Engineer: The target is a Bug family tripartite tricarboxylate transporter substrate binding protein from Pseudomonadota.

Target sequence: MTQTPNTLRRALTMAALAVLGLGTTLASHAQAWPTKPIRIVVGFAPGGTTDVLARLMAQNLTDTLGQTVVIDNKPGASGNIAAAEVARAAPDGYTFLIAPTSVETA

Starting minibinder: GPPPPGPYDPRIFGPPTPDREKFVAKLRKVEEKLPPHYLEIAAGPVEKMSEADKEKFVAALEKARDKYLQ

Folding the sequences together gives this model.
Amino acid sequence: MTQTPNTLRRALTMAALAVLGLGTTLASHAQAWPTKPIRIVVGFAPGGTTDVLARLMAQNLTDTLGQTVVIDNKPGASGNIAAAEVARAAPDGYTFLIAPTSVETA
Amino acid sequence: GPPPPGPYDPRIFGPPTPDREKFVAKLRKVEEKLPPHYLEIAAGPVEKMSEADKEKFVAALEKARDKYLQ
């Protein structure tokens, strides 16, 4: 009396539902950060040694993260213009700062 | 003038949060081995960034620094 057991069909049905649930969960996660370009706001003028460093770092980050890392130069006010822009950015990990430190060191 | 109290100027970034300060402290450790340009690496608000994504960024930044230094 061992008919074609419904156990395999139930297992496949439960596996299919689990896969759909995992897919929904993955869609709910920010699993694939970064999914768009990252912006690094740089508080130095373009073309200086710090800007060159920032651009080389951005290239290396692009290679590792798989999304373009774009440099946005906002010089002025000892880096406060750049910092203010970053401070009001979306809180989602797509905006970072490289700026002059305000710490005095002799 | 007095040194800044933590992540880049709290009068601009608002009161520090433990989550942001912890992340920024990791970013600053990466910068310790970069050339001495009197620079600061920081992030804006990070409330929507998971811990895994923060660690991914730090690791990528460390790798980028190490590649630059080689």

Analyst: Every structure and binding effect here is a computed prediction, not an experimental measurement.

Engineer: Does E40→D + F57→L + A60→I in the binder reduce binding?

Analyst: Yes, predicted binding falls sharply. D40 keeps the strand's backbone hydrogen bond to target A99. In the binder's second helix, the smaller L57 loses target L61, while the bulkier I60 reaches it and target N60. Binder L61 and A64 also lose target L61, so the helix may sit less snugly. The starting design remains the baseline.

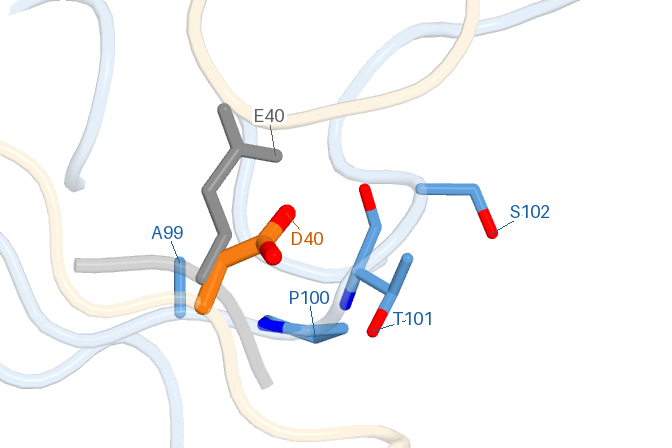
E40→D near target A99 and T101, with the old side chain gray, the new one orange and target residues blue. The close-ups each come from a single predicted structure, whose polar contacts are dashed; the text follows the consensus of the predictions, so the two can differ.

Engineer: Real talk, is I41→Y + K67→E bad news for binding?

Analyst: Yes, predicted binding suffers. The strand's Y41 packs against target M57 and I98, more than isoleucine manages, but E67 only grazes target N60, and binder I12 slips off target N80 and A84. Reversing the charge at 67 may also be unwelcome near the target's acidic D63.

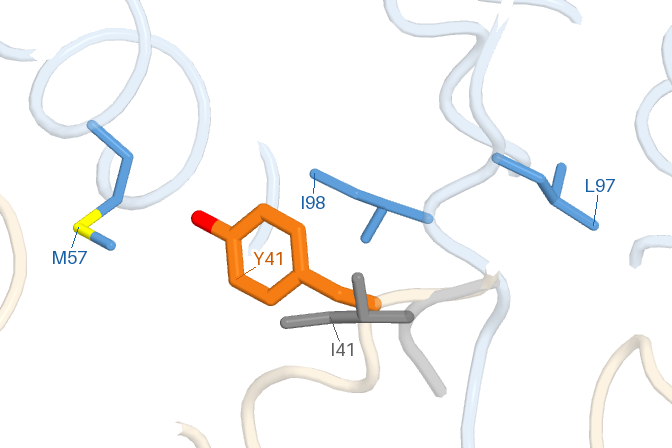
I41→Y with target M57, L97 and I98.

Engineer: My supervisor wants to know: is the E47→D + A60→F + R65→A candidate better than the baseline?

Analyst: No, it's a far poorer binder in the predictions. The shorter D47 nearly loses target P91, and A65 gives up a faint contact with target M57. F60 meets the same target T64 and L65 as alanine, while binder K56 loses L65, which suggests crowding. Binder F23 and M49 also leave target F96.

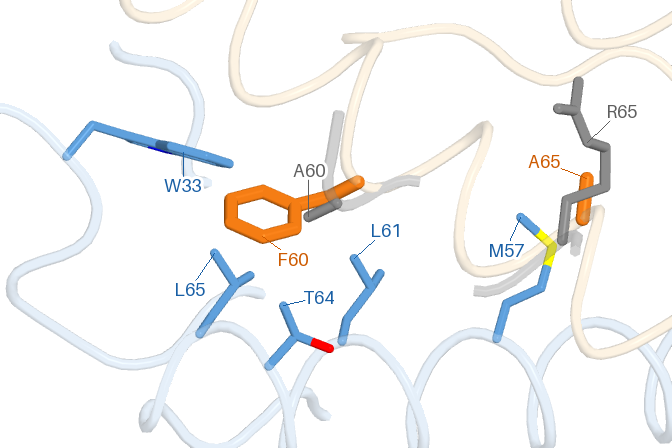
A60→F and R65→A with target M57, L61, T64 and L65.

Engineer: Does Y38→R + A42→T + V46→L weaken binding?

Analyst: No, it increases predicted binding, and this becomes the baseline. T42, whose branched side chain suits a strand, keeps both backbone pairing and packing with target L97. Binder G44 gains a backbone hydrogen bond to target T95, which may extend that pairing. However, R38 loses its backbone bond to target T101 and L46 only brushes target P91, so the contacts single out no mutation.

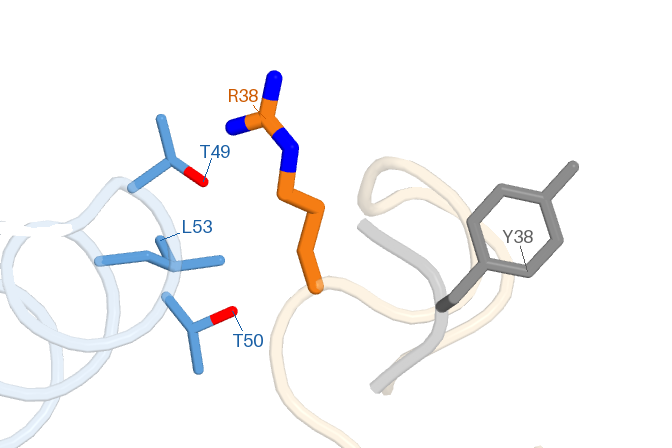
Y38→R near target T50 and L53, with the old binder laid onto the new pose.

Engineer: Is E32→P + D53→N bad news?

Analyst: Yes, binding is expected to suffer. N53 rests on target W33 just as aspartate does, and position 32 has no stable target contact either way, so the contacts don't explain it. Proline lacks a backbone NH and could disrupt the binder's first helix, where 32 sits.

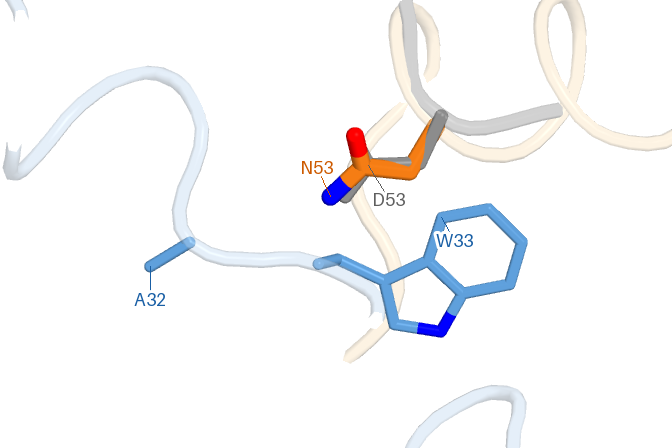
D53→N beside target A32 and W33.

Engineer: Is the G6→A + I12→L + F23→V version a better binder than the baseline?

Analyst: No, it's predicted to be much poorer. The loop's L12 adds target N80 and A84 to its contact with A83, but A6 loses a light touch on target S102. In the first helix, V23 cannot reach target F96 as phenylalanine does, and the G44 bond to target T95 disappears. Losing that aromatic packing is one plausible cost.

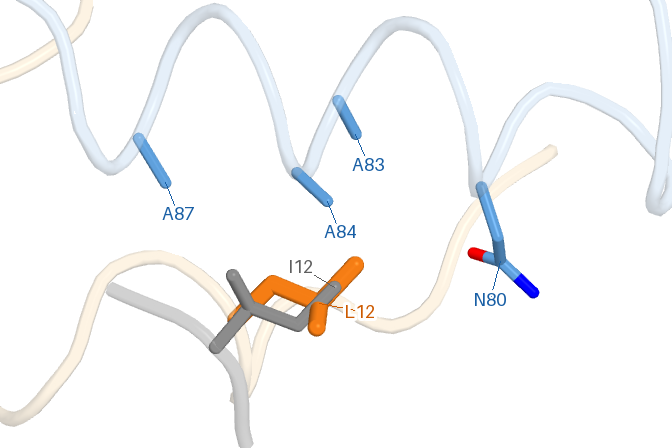
I12→L with target N80, A83, A84 and A87.

Engineer: Does M49→Q + K67→S reduce binding?

Analyst: Yes, the predictions show a drop. The loop's Q49 keeps target G93 but loses W33, whose ring probably prefers greasy methionine to a polar amide. S67 hydrogen-bonds to target N60 but gives up the salt bridge that lysine makes with target D63 in this baseline.

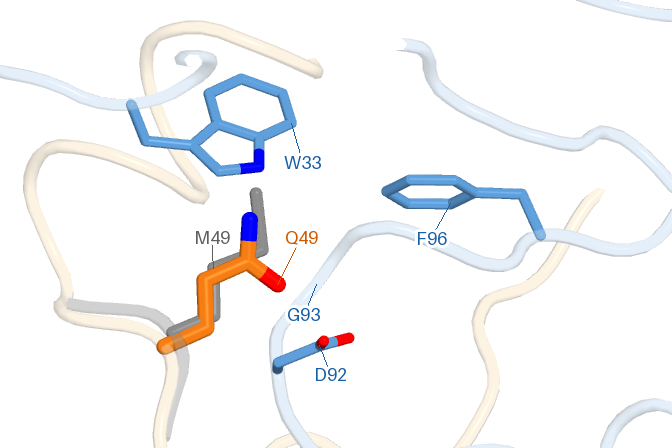
M49→Q with target W33, G93 and F96.

Engineer: Real talk, is D53→N + K67→Q bad news?

Analyst: No, it's neutral news: predicted binding holds, and the baseline stays. N53 still packs on target W33, and Q67 on target N60. The salt bridge to target D63 goes, so it seems dispensable here, perhaps because exposed charges are already well solvated.

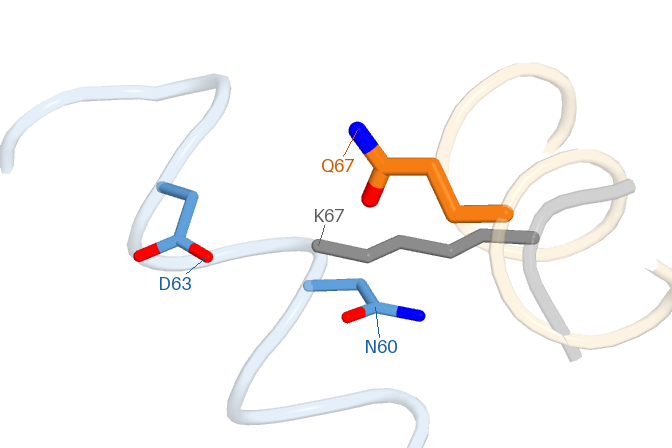
K67→Q with target N60 and D63.

Engineer: My supervisor asks whether I12→V + G44→E + M49→W beats the baseline.

Analyst: No, it's modelled as far poorer, and the pose shifts. V12 moves from target A83 to A87, and the large W49 keeps target W33 but loses G93. E44 bonds to the backbone of target P91 instead of T95, and binder T42 loses target L97 altogether. The added bulk may pull the strand out of its pairing.

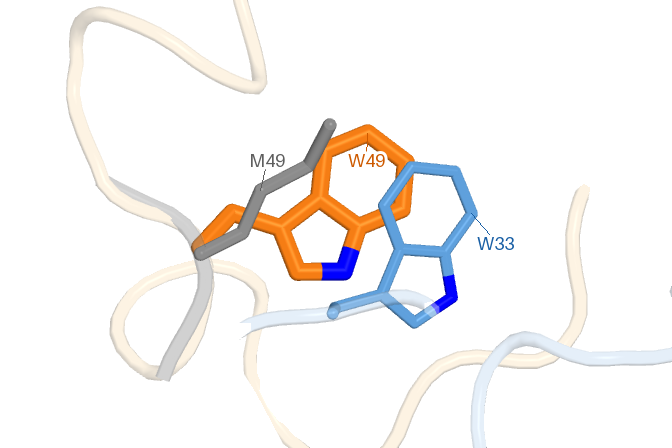
M49→W beside target W33, with the old binder laid onto the new pose.

Engineer: Does A43→V + L61→I cut binding?

Analyst: Yes, by a large predicted margin. V43 still meets target F96, and I61 still meets target M57 and L61. Yet binder G44 loses its bond to target T95, and binder A64 loses its bond to target N60 and its packing on L61. Both new side chains branch near the backbone, which may fit these sites poorly.

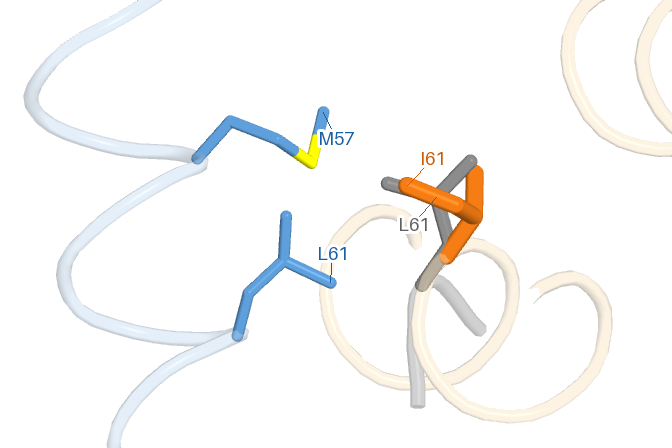
Binder L61→I against target M57 and L61.

Engineer: Is D53→S + A64→D bad news for binding?

Analyst: Yes, very bad in the predictions. S53 stays on target W33. In the second helix, A64 nestles among target M57, N60 and L61, whereas D64 keeps only N60 and loses the backbone hydrogen bond. A carboxylate is probably costly against that largely hydrophobic patch.

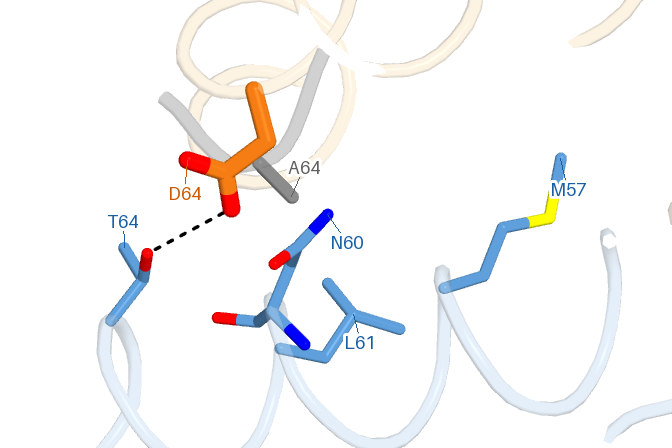
A64→D with target M57, N60, L61 and T64.

Engineer: Is the G1→S + K56→V + A64→M candidate the better binder?

Analyst: No, it's expected to be poorer. Position 1 stays clear of the target. V56 keeps packing on target W33 but loses lysine's hydrogen bond to that backbone and its reach to target L65. M64, although hydrophobic, loses target L61 and the bond to N60, hinting that size matters here too.

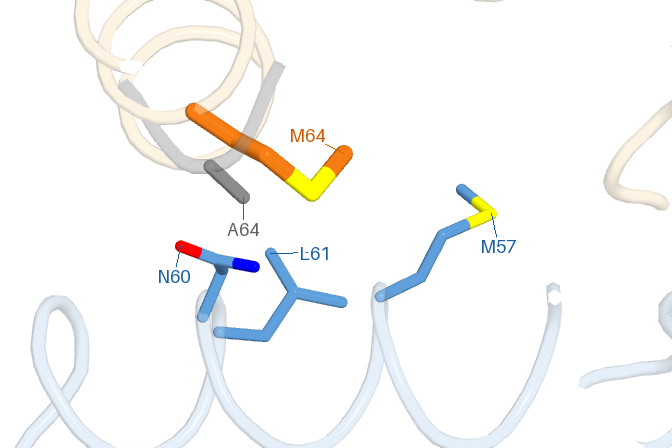
A64→M with target M57, N60 and L61.

Engineer: Does L46→V + E47→P + F57→M reduce binding?

Analyst: Yes, predicted binding drops steeply, and the binder has no reliable placement, so new contacts can't be read. In the baseline, L46 grazes target P91, E47 packs on it and bonds to its backbone, and F57 lies against target W33 and F96. Proline could distort that loop, and methionine removes an aromatic ring, but either cause is a guess.

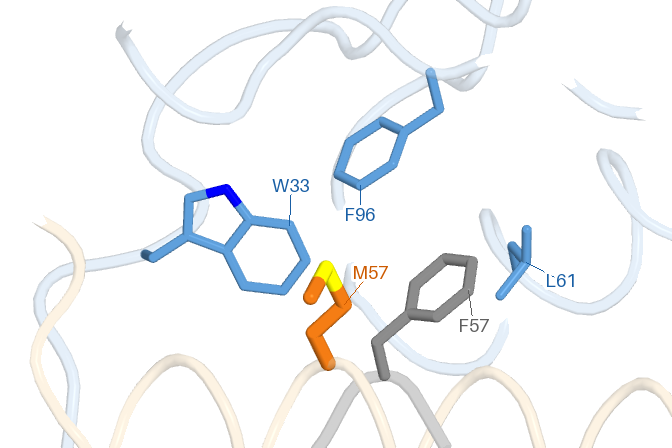
F57→M with target W33, L61 and F96.

Engineer: Real talk, is G6→S + P45→Y bad news?

Analyst: Yes, modelled binding suffers. S6 skims target S102 much as glycine does. P45 packs on target A87 and P91, while Y45 only brushes A90, P91 and D92, and binder G44 loses its bond to target T95. Proline's compact, rigid ring may help shape the loop leaving the strand.

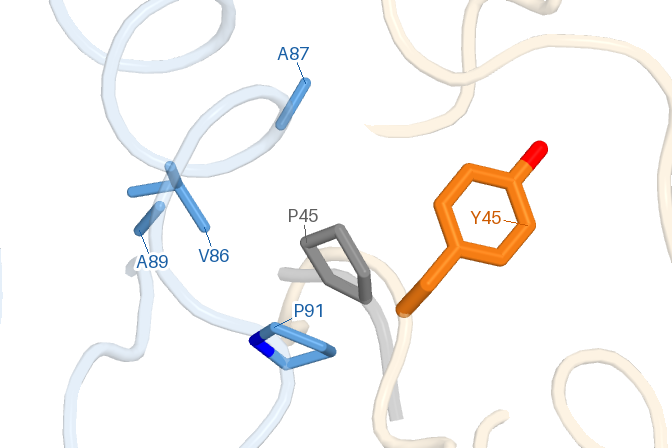
P45→Y with target V86, A87, A89 and P91.

Engineer: My supervisor wants a comparison: is I12→L + D53→N better than the baseline?

Analyst: Yes, it's the better predicted binder and becomes the baseline. L12 keeps target A83, N53 keeps target W33, and binder Y8 gains packing on target A83 and A99. Y8 gains those in the earlier I12→L candidate too, so leucine may help seat this loop, though neither mutation appears alone.

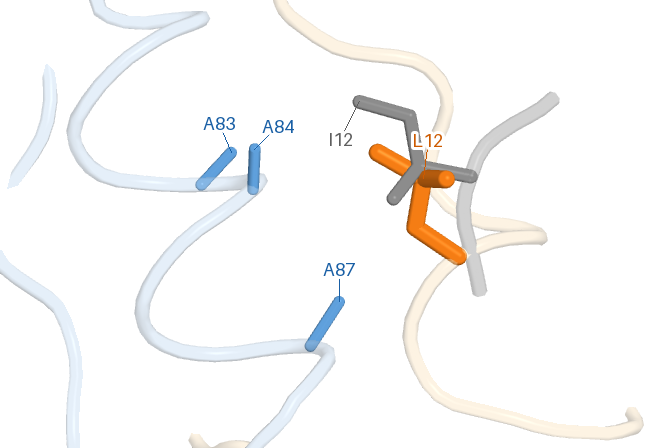
I12→L with target A83, A84 and A87.

Engineer: Does P7→A + K67→Q lower binding?

Analyst: No, predicted binding rises, and both mutations carry forward. P7 only skims the target, whereas A7 packs on target S78, P100 and T101 and forms a backbone hydrogen bond with P100, plausibly through the NH that proline lacks. Binder P4 gains target T101 and V103, and P5 bonds to target S102. Q67 again keeps target N60 without the salt bridge. That points toward the loop, without isolating it.

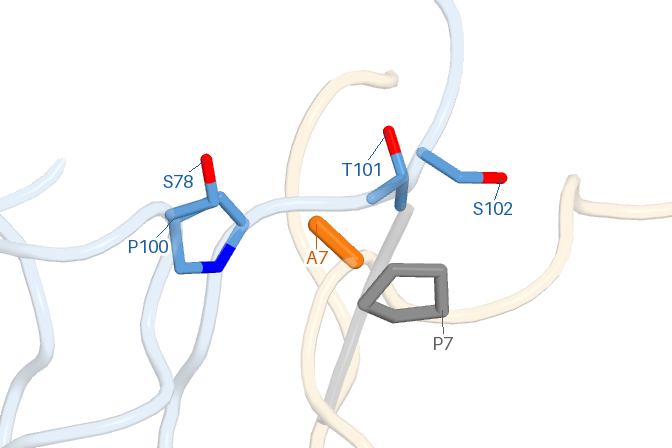
P7→A with target S78, P100, T101 and S102.

Engineer: Is G1→P + R38→E bad news?

Analyst: Yes, predicted binding suffers badly. Position 1 still makes no lasting contact. In this baseline, the loop's R38 bonds to the backbone of target T101 and forms a salt bridge with target E104. E38 keeps only the backbone bond and probably repels E104. Binder P4 also loses target T101, and P5 its bonds to target S102.

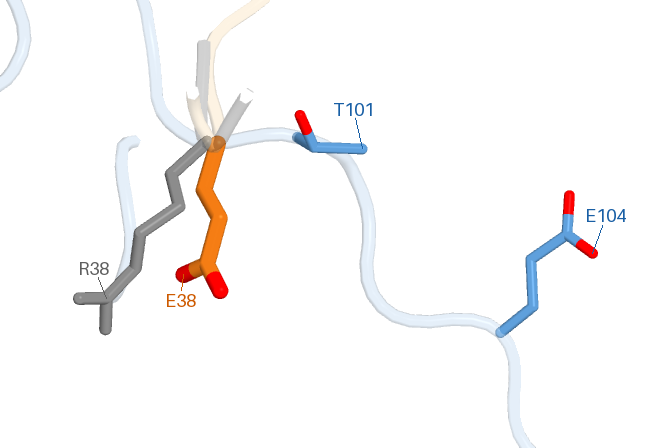
R38→E with target T101 and E104.

Engineer: Is the A7→R + D9→V + L12→I version better than the baseline?

Analyst: No, it's far poorer in the predictions. R7 only grazes target S78 and loses the bond to P100, V9 loses a backbone hydrogen bond to target N80, and I12 leaves target A83 and A84. Binder P4 and P5 shed contacts too, so the N-terminal loop seems to peel away.

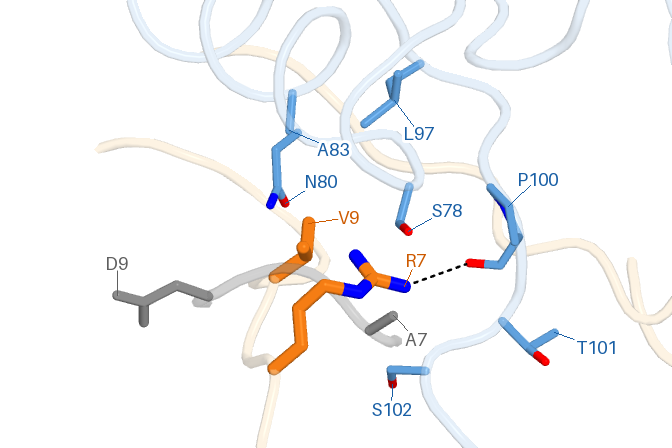
A7→R and D9→V near target S78, N80 and P100, with the old binder laid onto the new pose.

Engineer: Does L12→D + Y68→T reduce binding?

Analyst: Yes, it reduces predicted binding. D12 abandons target A83 and A84, small nonpolar residues that offer a charge little, and binder P5 loses its bonds to target S102. At the end of the second helix, T68 keeps target L56 and adds M57 and a hydrogen bond to N60, but lacks tyrosine's reach to target L53.

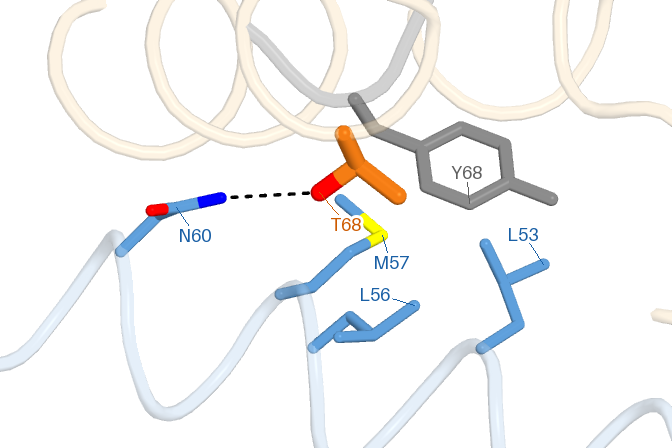
Y68→T with target L53, L56, M57 and N60.

Engineer: Which design comes out best overall?

Analyst: The one carrying P7→A + I12→L + Y38→R + A42→T + V46→L + D53→N + K67→Q. It is predicted to bind far better than the start, with a confidently modelled interface.

Final sequence: GPPPPGAYDPRLFGPPTPDREKFVAKLRKVEEKLPPHRLEITAGPLEKMSEANKEKFVAALEKARDQYLQ

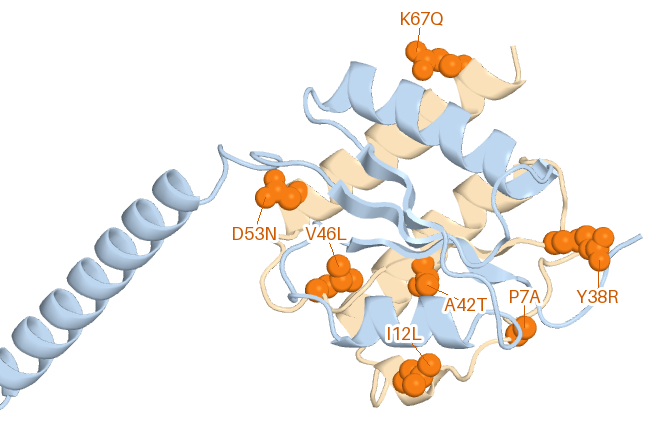
The final complex, with the target pale blue, the binder pale orange and side chains that differ from the start as orange spheres.

Engineer: What does this target want from a binder?

Analyst: The predictions favor backbone pairing from binder R38, E40, T42 and G44 to target T101, A99, L97 and T95, with a small A43, a proline at 45 and a positive charge at 38 facing target E104. They favor an N-terminal loop lying close, with a small residue at 7 bonding to target P100, and hydrophobic Y8, L12 and F13 covering the target helix around A83.

Around target W33 and F96, they favor aromatic F23 and F57, a flexible nonpolar M49 and a long K56. Along the target helix from L53 to L65, they favor alanines at binder 60 and 64, leucine at 61 and tyrosine at 68, while neutral amides serve at 53 and 67.

Candidates fare worse with acids at binder 12, 38 or 64, bulk at 7, 44, 60 or 64, smaller replacements for the aromatics, or proline in the first helix. Mutations always come in groups here, so each preference is an inference.